# Nanobody variants against a VRR-NUC domain protein

The target is a VRR-NUC domain protein from Bacillota: MPRVKESEIEARLVRGVKALGGVAYKFVSPGNVGVPDRVVVLPGGRVIFVELKAEGGRLSPMQRQQLARLRRLGADACEVKSETGVARFLEECCNRLEGGDAQ

The starting binder is a nanobody, numbered sequentially along its chain: QLQLQESGPGLVKPSETLSLTCTVSGGRINRIVFIWGWIRQPPGKGLEWIGHIGHEGSTNYNPSLENRVTISVDTSKNQFSLKLSSVTAADTAVYYCARGFSWDEDPGEYDYRGQGTLVTVSS

The two are predicted to dock like this:
């Protein structure tokens, strides 16, 4: 079935974050399986760890553990699944950047 | 949850202007990351891209229709609209409003669209 690949989902996230003035770096932690795919940094210093999934993709047990651990430590960490998930994520980023600004 | 709802007259007389509004709820229209478009499907034919409008008001129209098309945004109402002038029976179609990403350059590439509304040009 021709579905949008995870790499394309990732590219859309990266392009969208860049359009907002941020950066989405690949996140790698040698020796620590299941860390999120990307660290998103928005203008103003907001940091969000993002695990990307194509439609139909599932978190592995280690990925779930890593996201839960990051959240327990107080970090922003989330799964972003499919094109719909990317759109929601970017909308939330827009909300944070506007900070109650009407325009 | 994002919703796009088309509204407007379902019947338009030939030579008049077809006018539709898309009301956006569950999301904001004035986002730099999104574009807002119109597509249509005439009876027995495939989808035809009409045009789209971006956050800053820039428009991009299907060259075959551009002389008759105006797309505009009302940010205070969280709506965008289509006007298609000088209609004929060939403009009878189901019209859809849609959202896409602002960096996608392929016409008609949208990640979300409304349910559609039938507009009939009576002649």

All structures here, and the effects of all changes, are computed predictions rather than measurements.

## 1. Binder position 111

How does predicted binding shift, if at all, with histidine in place of Asp111? It shifts upward.

In the binder's CDR3 loop, Asp111 only grazes target Ala87, whereas histidine rests against it. A larger, mostly neutral ring probably suits alanine's methyl group better than a short, charged side chain does. This variant becomes the working design, the baseline for further changes until another improves on it.

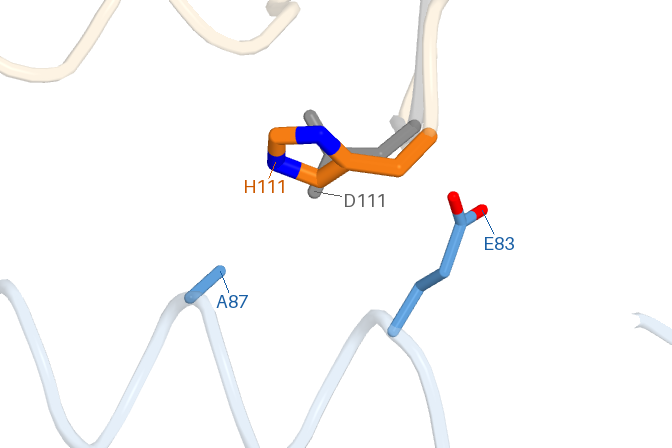
Histidine (orange) in place of binder Asp111 (gray), with target Glu83 and Ala87 in blue. These views use one predicted model apiece and draw its polar contacts as dashes; a bond that most other predictions lack is treated as absent in the text.

## 2. Binder positions 101 and 111

What do leucine in place of Phe101 and aspartate in place of His111 do to binding? They are predicted to erode it severely.

In CDR3, Phe101 lies against target Arg12, Val86, Ala87 and Leu90, and His111 also meets Ala87. The variant cannot be placed reliably on the target, so its contacts are unknown. Losing the phenyl ring may compound the cost of undoing the histidine change, but their shares cannot be separated. Neither change is kept.

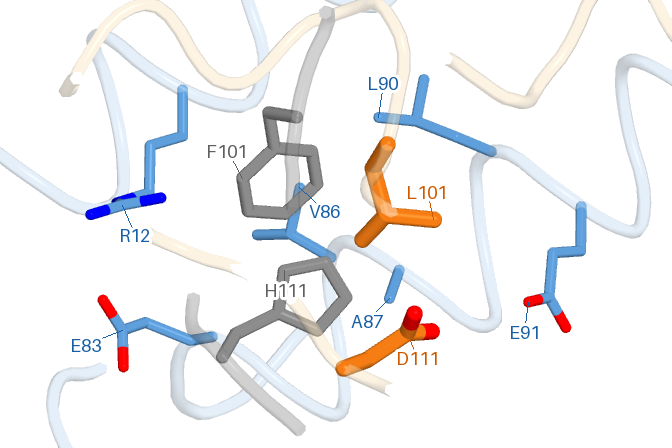
Leucine in place of binder Phe101 and aspartate in place of His111, with target Arg12, Val86, Ala87 and Leu90.

## 3. Binder positions 34 and 101

Do leucine in place of Phe34 and tyrosine in place of Phe101 bring a gain in affinity? No, predicted affinity falls sharply.

Phe34, in the binder's CDR1 loop, touches target Ala87 and Glu91, beside the patch that Phe101 covers. No dependable arrangement of the complex emerges for the variant. Leucine removes a flat aromatic face and tyrosine adds a hydroxyl near a largely nonpolar surface, so either could be responsible. Both phenylalanines stay.

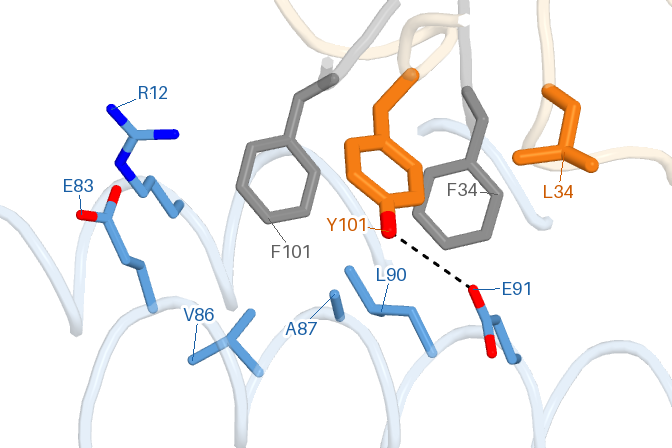
Leucine in place of binder Phe34 and tyrosine in place of Phe101, with target Val86, Ala87, Leu90 and Glu91.

## 4. Binder position 99

Would valine in place of Arg99 be worth keeping? No, computed binding declines steeply with it.

Arg99 in CDR3 forms a salt bridge with target Glu91. Valine is short and uncharged and cannot make such a pair, which plausibly explains the loss, although the variant's position on the target is too uncertain to confirm it. The working design retains arginine.

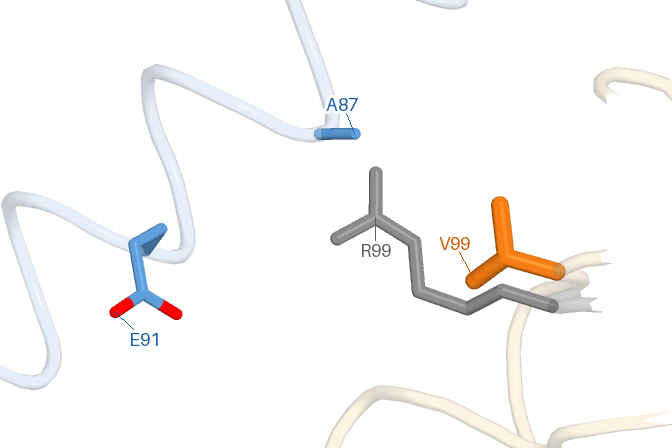
Valine in place of binder Arg99, with target Ala87 and Glu91.

## 5. Binder position 27

Which way does binding move, if at all, with tyrosine in place of Gly27? It is predicted to move far downward.

Gly27 in CDR1 just brushes target Glu91. The tyrosine variant yields no trustworthy bound structure, so any explanation is tentative: a bulky ring may be hard to accommodate beside a glutamate that other binder residues already engage. The change is dropped.

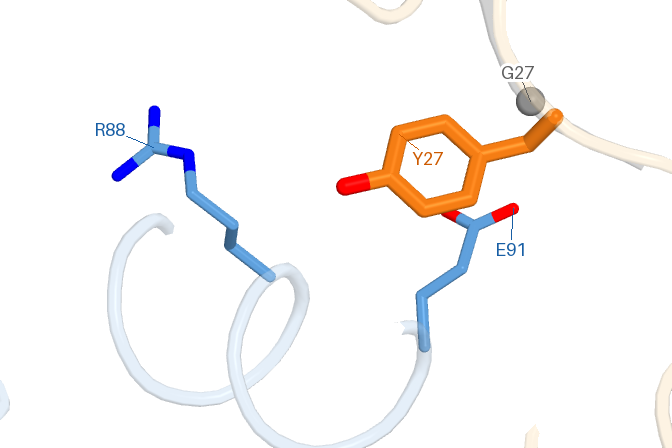
Tyrosine in place of binder Gly27, laid onto the earlier design's pose, with target Arg88 and Glu91.

## 6. Binder position 103

Briefly, how does phenylalanine in place of Trp103 affect binding? It gives predicted binding a large boost.

Either ring at this CDR3 position sits against target Arg12, Arg15, Gly16 and Leu90. Next door, binder Asp104 gains a salt bridge with target Arg15. The smaller ring may fit more comfortably over the helix surface at Gly16, though such similar contacts do not explain the size of the gain. Phe103 joins the working design.

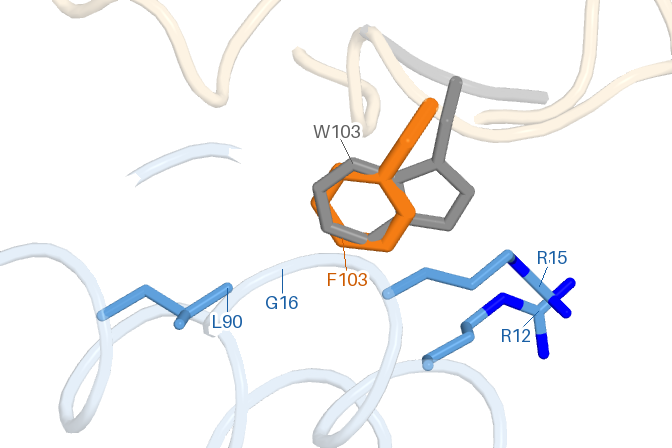
Phenylalanine in place of binder Trp103, with target Arg12, Arg15, Gly16 and Leu90.

## 7. Binder position 105

Is aspartate in place of Glu105 a gain-of-affinity change? No, predicted affinity is essentially unchanged.

Glu105 in CDR3 has no lasting contact with the target, while aspartate forms a salt bridge with target Arg15. That arginine already pairs with binder Asp104 in the working design, so another acidic partner may add little. Glu105 stays.

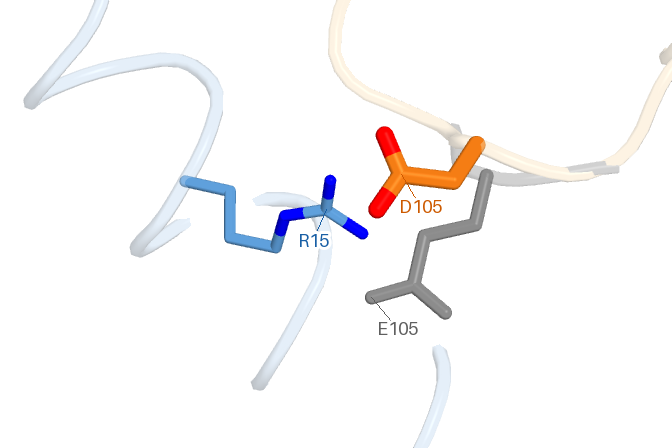
Aspartate in place of binder Glu105, with target Arg15.

## 8. Binder positions 27 and 109

If serine in place of Gly27 and arginine in place of Glu109 were adopted, would they be worth keeping? Yes, modelled binding improves with them.

Ser27 hydrogen-bonds to target Glu91, which glycine hardly reaches. In CDR3, reversing the charge at 109 trades a salt bridge with target Arg12 for one with target Glu83, and leaves the new arginine against Arg12 despite their like charges.

Elsewhere, binder Arg28 loses its backbone hydrogen bond to Glu91, while binder Asp104 loses its bridge to target Arg15 and sits near the similarly negative Glu83. Neither change can take the credit alone, and both enter the working design.

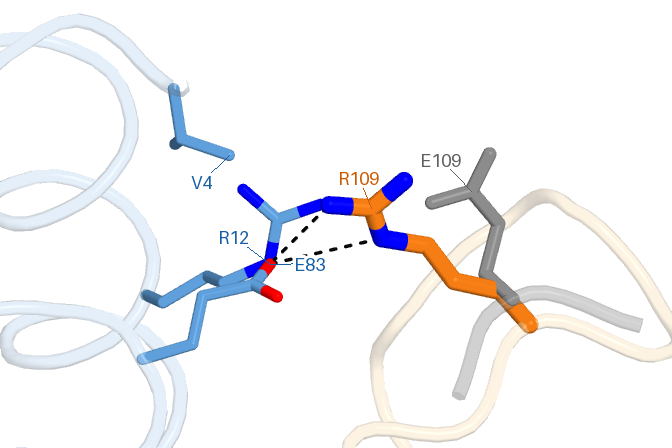
Arginine in place of binder Glu109, with target Val4, Arg12 and Glu83.

## 9. Binder position 104

Does binding shift with leucine in place of Asp104? In the prediction, it hardly shifts.

Aspartate pairs with target Arg12 but lies close to target Glu83, whereas leucine simply leans on Arg12. Binder Arg109 loses both its bridge to Glu83 and its like-charge approach to Arg12. Binder Arg28 and Phe103 gain backbone hydrogen bonds to target Glu91 and Arg15, respectively, and binder Arg31 settles against Glu91. The gains and losses may roughly cancel. Asp104 remains.

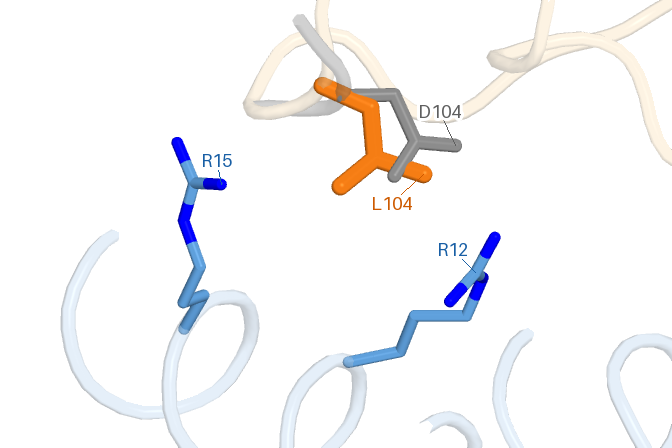
Leucine in place of binder Asp104, with target Arg12 and Arg15.

## 10. Binder position 31

What, in short, does serine in place of Arg31 do to binding? It erodes predicted binding.

From CDR1, Arg31 reaches along a target helix, forming salt bridges with Glu91 and Glu98, touching Cys94 and hydrogen-bonding to Asn95. Serine merely skims Cys94. Binder Arg28 regains its backbone bond to Glu91 and binder Val33 meets Cys94, but these apparently cannot replace arginine's reach and charge. Arg31 is retained.

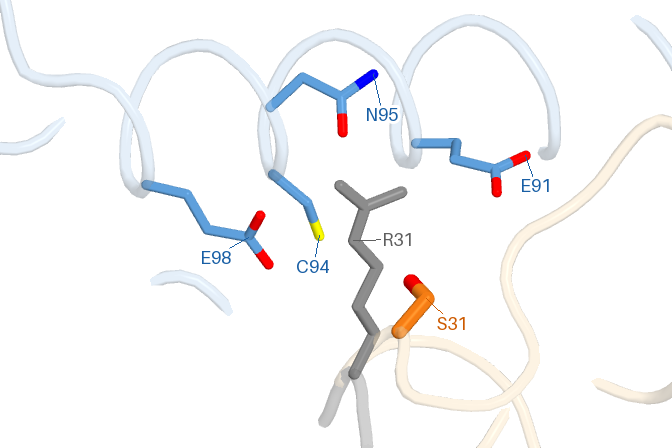
Serine in place of binder Arg31, with target Glu91, Cys94, Asn95 and Glu98.

## 11. Binder position 27

Does tyrosine in place of Ser27 raise affinity? No, it greatly reduces the expected affinity.

Serine's hydrogen bond to target Glu91 gives way to a ring pressed against that residue, and binder Arg31 loses its salt bridge there. Tyrosine thus fares badly whether it replaces glycine or serine, which suggests that its bulk disturbs the polar contacts around Glu91. Ser27 stays.

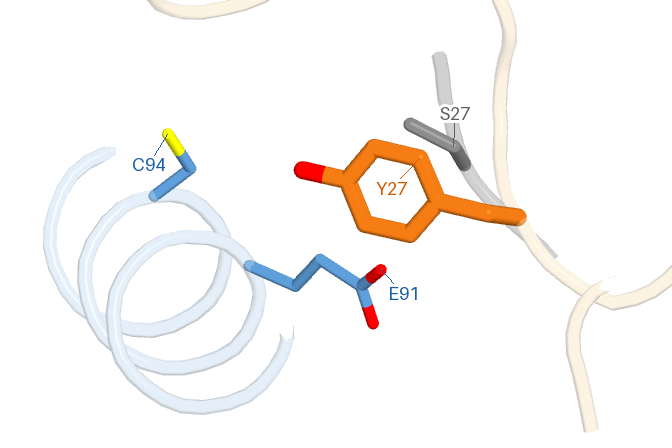
Tyrosine in place of binder Ser27, with target Glu91 and Cys94.

## 12. Binder position 101

Is valine in place of Phe101 worth adopting for binding? No, predicted binding drops heavily.

Phenylalanine spans target Arg12, Val86, Ala87 and Leu90, while valine makes no consistent contact with the target. The effect spreads to CDR1, where binder Val33 loses Leu90 and binder Phe34 loses Ala87. With this position changed alone, the result suggests that the ring anchors the nonpolar center of the interface and helps seat its neighbors. The working design keeps Phe101.

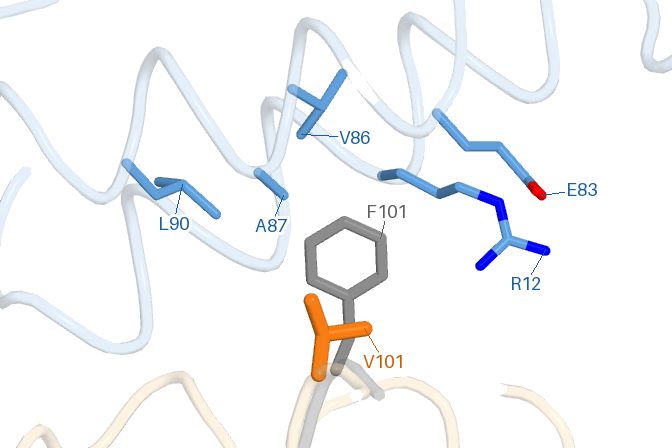
Valine in place of binder Phe101, with target Arg12, Val86, Ala87 and Leu90.

## 13. Binder position 27

How does binding respond, if at all, to threonine in place of Ser27? Computed binding stays about level.

Both side chains carry a hydroxyl, and both hydrogen-bond to target Glu91. There seems to be room for threonine's extra methyl group, but no benefit from it. The working design continues with serine.

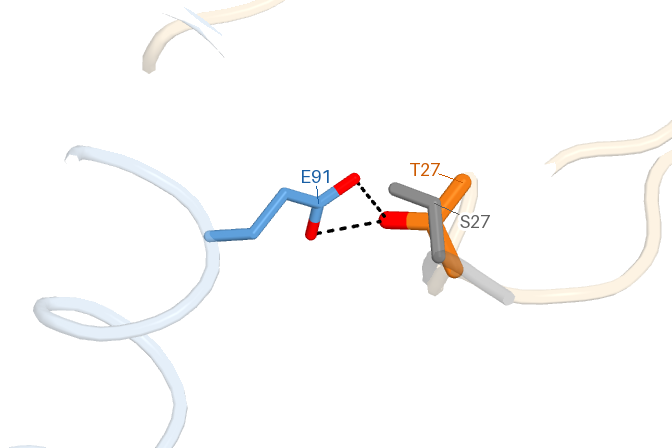
Threonine in place of binder Ser27, with target Glu91.

## 14. Binder positions 27 and 104

Put briefly, how do phenylalanine in place of Ser27 and asparagine in place of Asp104 alter binding? They are predicted to weaken it.

Phe27 lies on target Glu91 and Cys94 without serine's hydrogen bond. Asn104 gives up the salt bridge to target Arg12 and only grazes that residue and target Glu83. Binder Arg31 loses its bridge to Glu91 and binder Val33 leaves target Leu90, although binder Arg99 and Phe34 gain close contact with Glu91 and Leu90, respectively.

Since leucine is tolerated at 104 and tyrosine at 27 is not, the ring is the likelier cause, but this variant does not isolate it. Neither change is carried forward.

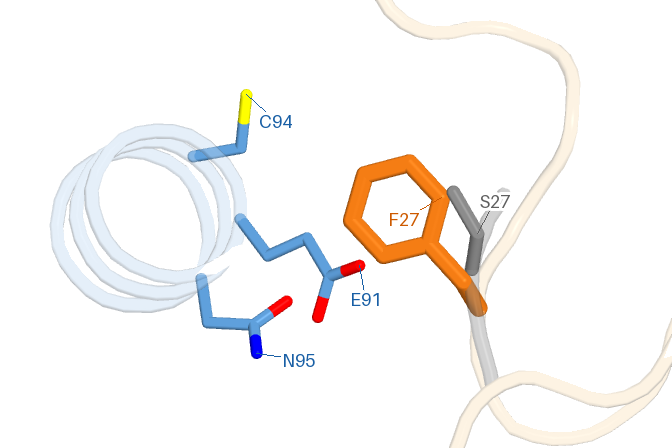
Phenylalanine in place of binder Ser27, with target Glu91, Cys94 and Asn95.

## 15. Binder position 33

Does affinity gain from threonine in place of Val33? No, modelled affinity is reduced.

These similarly shaped side chains both reach from CDR1 to target Leu20 and Leu90, so the contacts alone do not explain the decline. Threonine swaps a methyl for a hydroxyl, which probably pays a price for leaving water to sit against leucine side chains that cannot hydrogen-bond to it. Val33 remains.

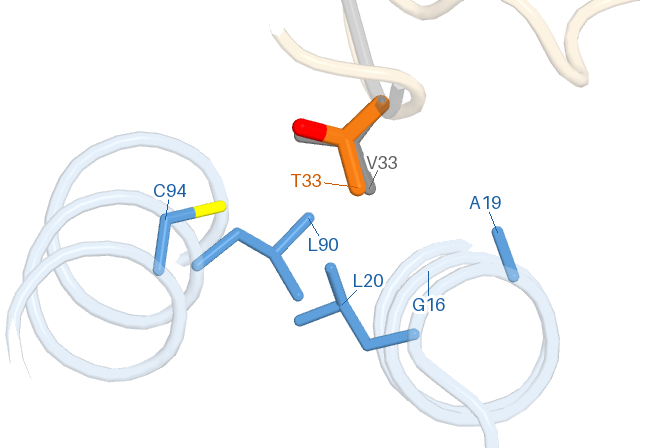
Threonine in place of binder Val33, with target Ala19, Leu20, Leu90 and Cys94.

## 16. Binder position 99

Would tyrosine in place of Arg99 earn a place in the working design? No, predicted binding declines with it.

Tyrosine rests on target Ala87 instead of pairing with target Glu91. Binder His111 loses Ala87 and binder Phe34 loses Glu91. Meanwhile, binder Ile32 reaches target Leu20, and binder Asp104 moves clear of target Glu83, lies against target Arg12 and bridges to target Arg15. As with valine, the missing positive charge is a plausible cause, so Arg99 stays.

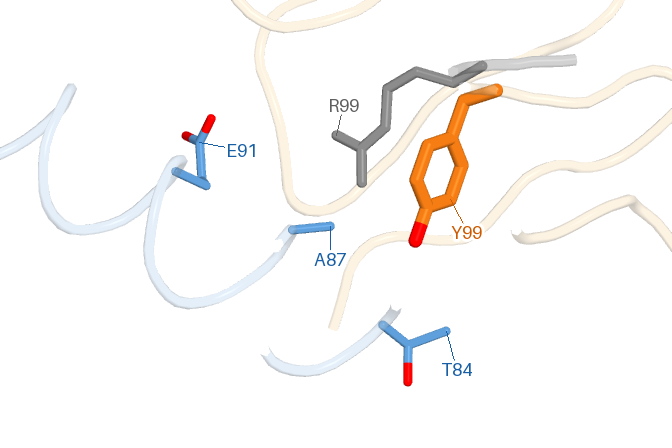
Tyrosine in place of binder Arg99, with target Thr84, Ala87 and Glu91.

## 17. Binder position 103

What does tryptophan in place of Phe103 do to binding? It lowers computed binding.

Tryptophan still meets target Arg12, Arg15 and Gly16 but lacks phenylalanine's contact with target Leu90. It also trails phenylalanine in variant 6, where both rings touch Leu90, so overall fit is a likelier explanation than that contact alone. Phe103 is kept.

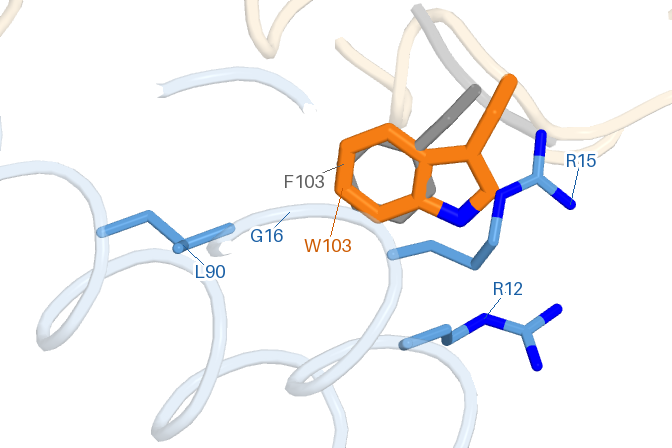
Tryptophan in place of binder Phe103, with target Arg12, Arg15, Gly16 and Leu90.

## 18. Binder positions 31 and 109

Do histidine in place of Arg31 and glutamate in place of Arg109 increase affinity? No, together they reduce predicted affinity.

His31 hydrogen-bonds to target Glu91, Asn95 and Glu98 and lies against Glu91 and Cys94, but arginine's salt bridges are gone. Glu109 pairs with target Arg12 and faces a like charge at target Glu83, the partner of Arg109. Binder Val33 gains Cys94, and binder Asp104 leaves Glu83 and bridges to target Arg15.

Lost charge at 31 would agree with the serine result, though the reversal at 109 may also contribute. Both arginines remain.

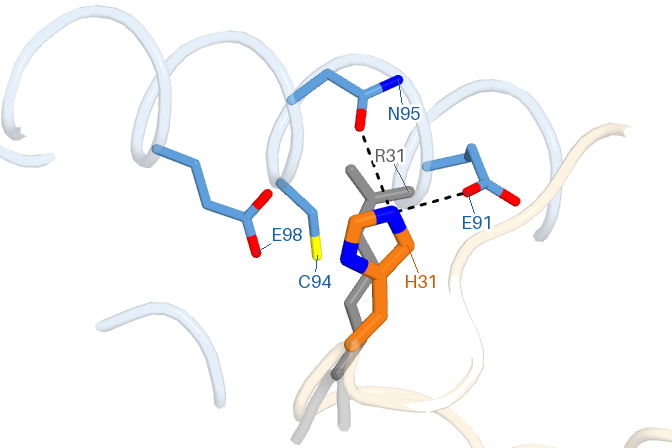
Histidine in place of binder Arg31, with target Glu91, Cys94, Asn95 and Glu98.

## 19. Binder positions 99 and 103

Would serine in place of Arg99 and glycine in place of Phe103 be worth keeping? No, binding is predicted to decline drastically.

These changes remove the charge that pairs with target Glu91 and the ring that covers target Arg12, Arg15, Gly16 and Leu90. Where the variant would sit is unclear, and either loss could account for much of the decline. The working design is unchanged.

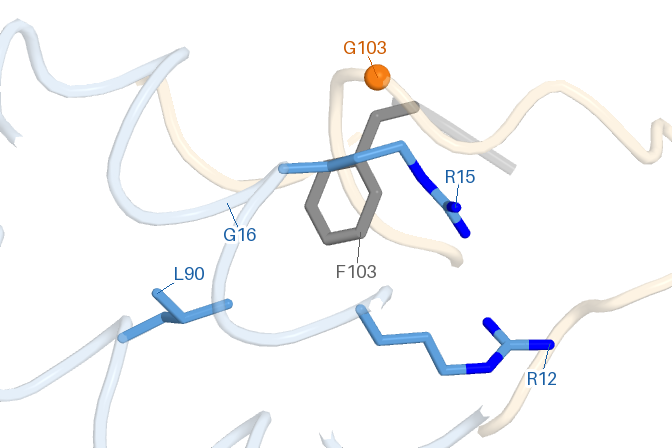
Glycine in place of binder Phe103, with target Arg12, Arg15, Gly16 and Leu90.

## What this target wants from a binder

Variant 8 ranks best overall, with predicted binding far better than that of the starting nanobody. It carries serine in place of Gly27, phenylalanine in place of Trp103, arginine in place of Glu109 and histidine in place of Asp111.

Its sequence is: QLQLQESGPGLVKPSETLSLTCTVSGSRINRIVFIWGWIRQPPGKGLEWIGHIGHEGSTNYNPSLENRVTISVDTSKNQFSLKLSSVTAADTAVYYCARGFSFDEDPGRYHYRGQGTLVTVSS

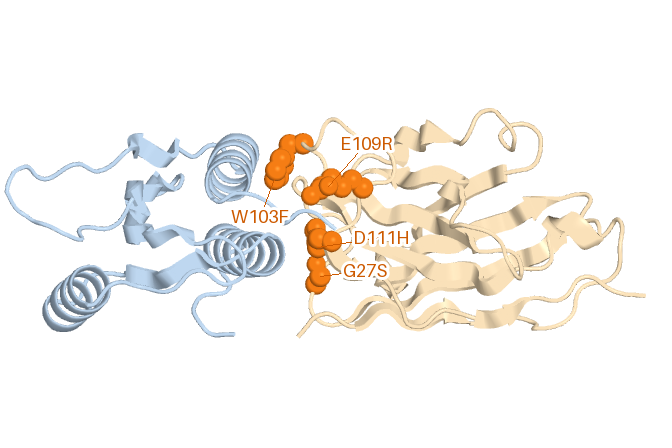
The whole final complex, with the target in pale blue, the binder in pale orange and the side chains that differ from the start as orange spheres.

The predictions favor a nonpolar center fitted against the target's helices. Binder Phe101 covers target Val86, Ala87 and Leu90, binder Phe103 lies over target Arg12, Arg15 and Gly16, and binder Val33 meets target Leu20 and Leu90. Histidine is preferred to aspartate at binder position 111, beside Ala87. Binder Phe34 also touches this patch, though it is never changed alone.

Beside that center, they favor long, positive side chains: binder Arg31 and Arg99 at target Glu91, with Arg31 also reaching target Glu98. A small hydroxyl-bearing residue, serine or threonine, suits binder position 27, although the benefit of Ser27 is not separated from that of Arg109. Binder positions 104 and 105 appear more forgiving, accepting leucine and aspartate, respectively.

The predictions argue against aromatic bulk at binder position 27, a small side chain at 101, tryptophan at 103, a hydroxyl at 33 and loss of the positive charge at 31 or 99.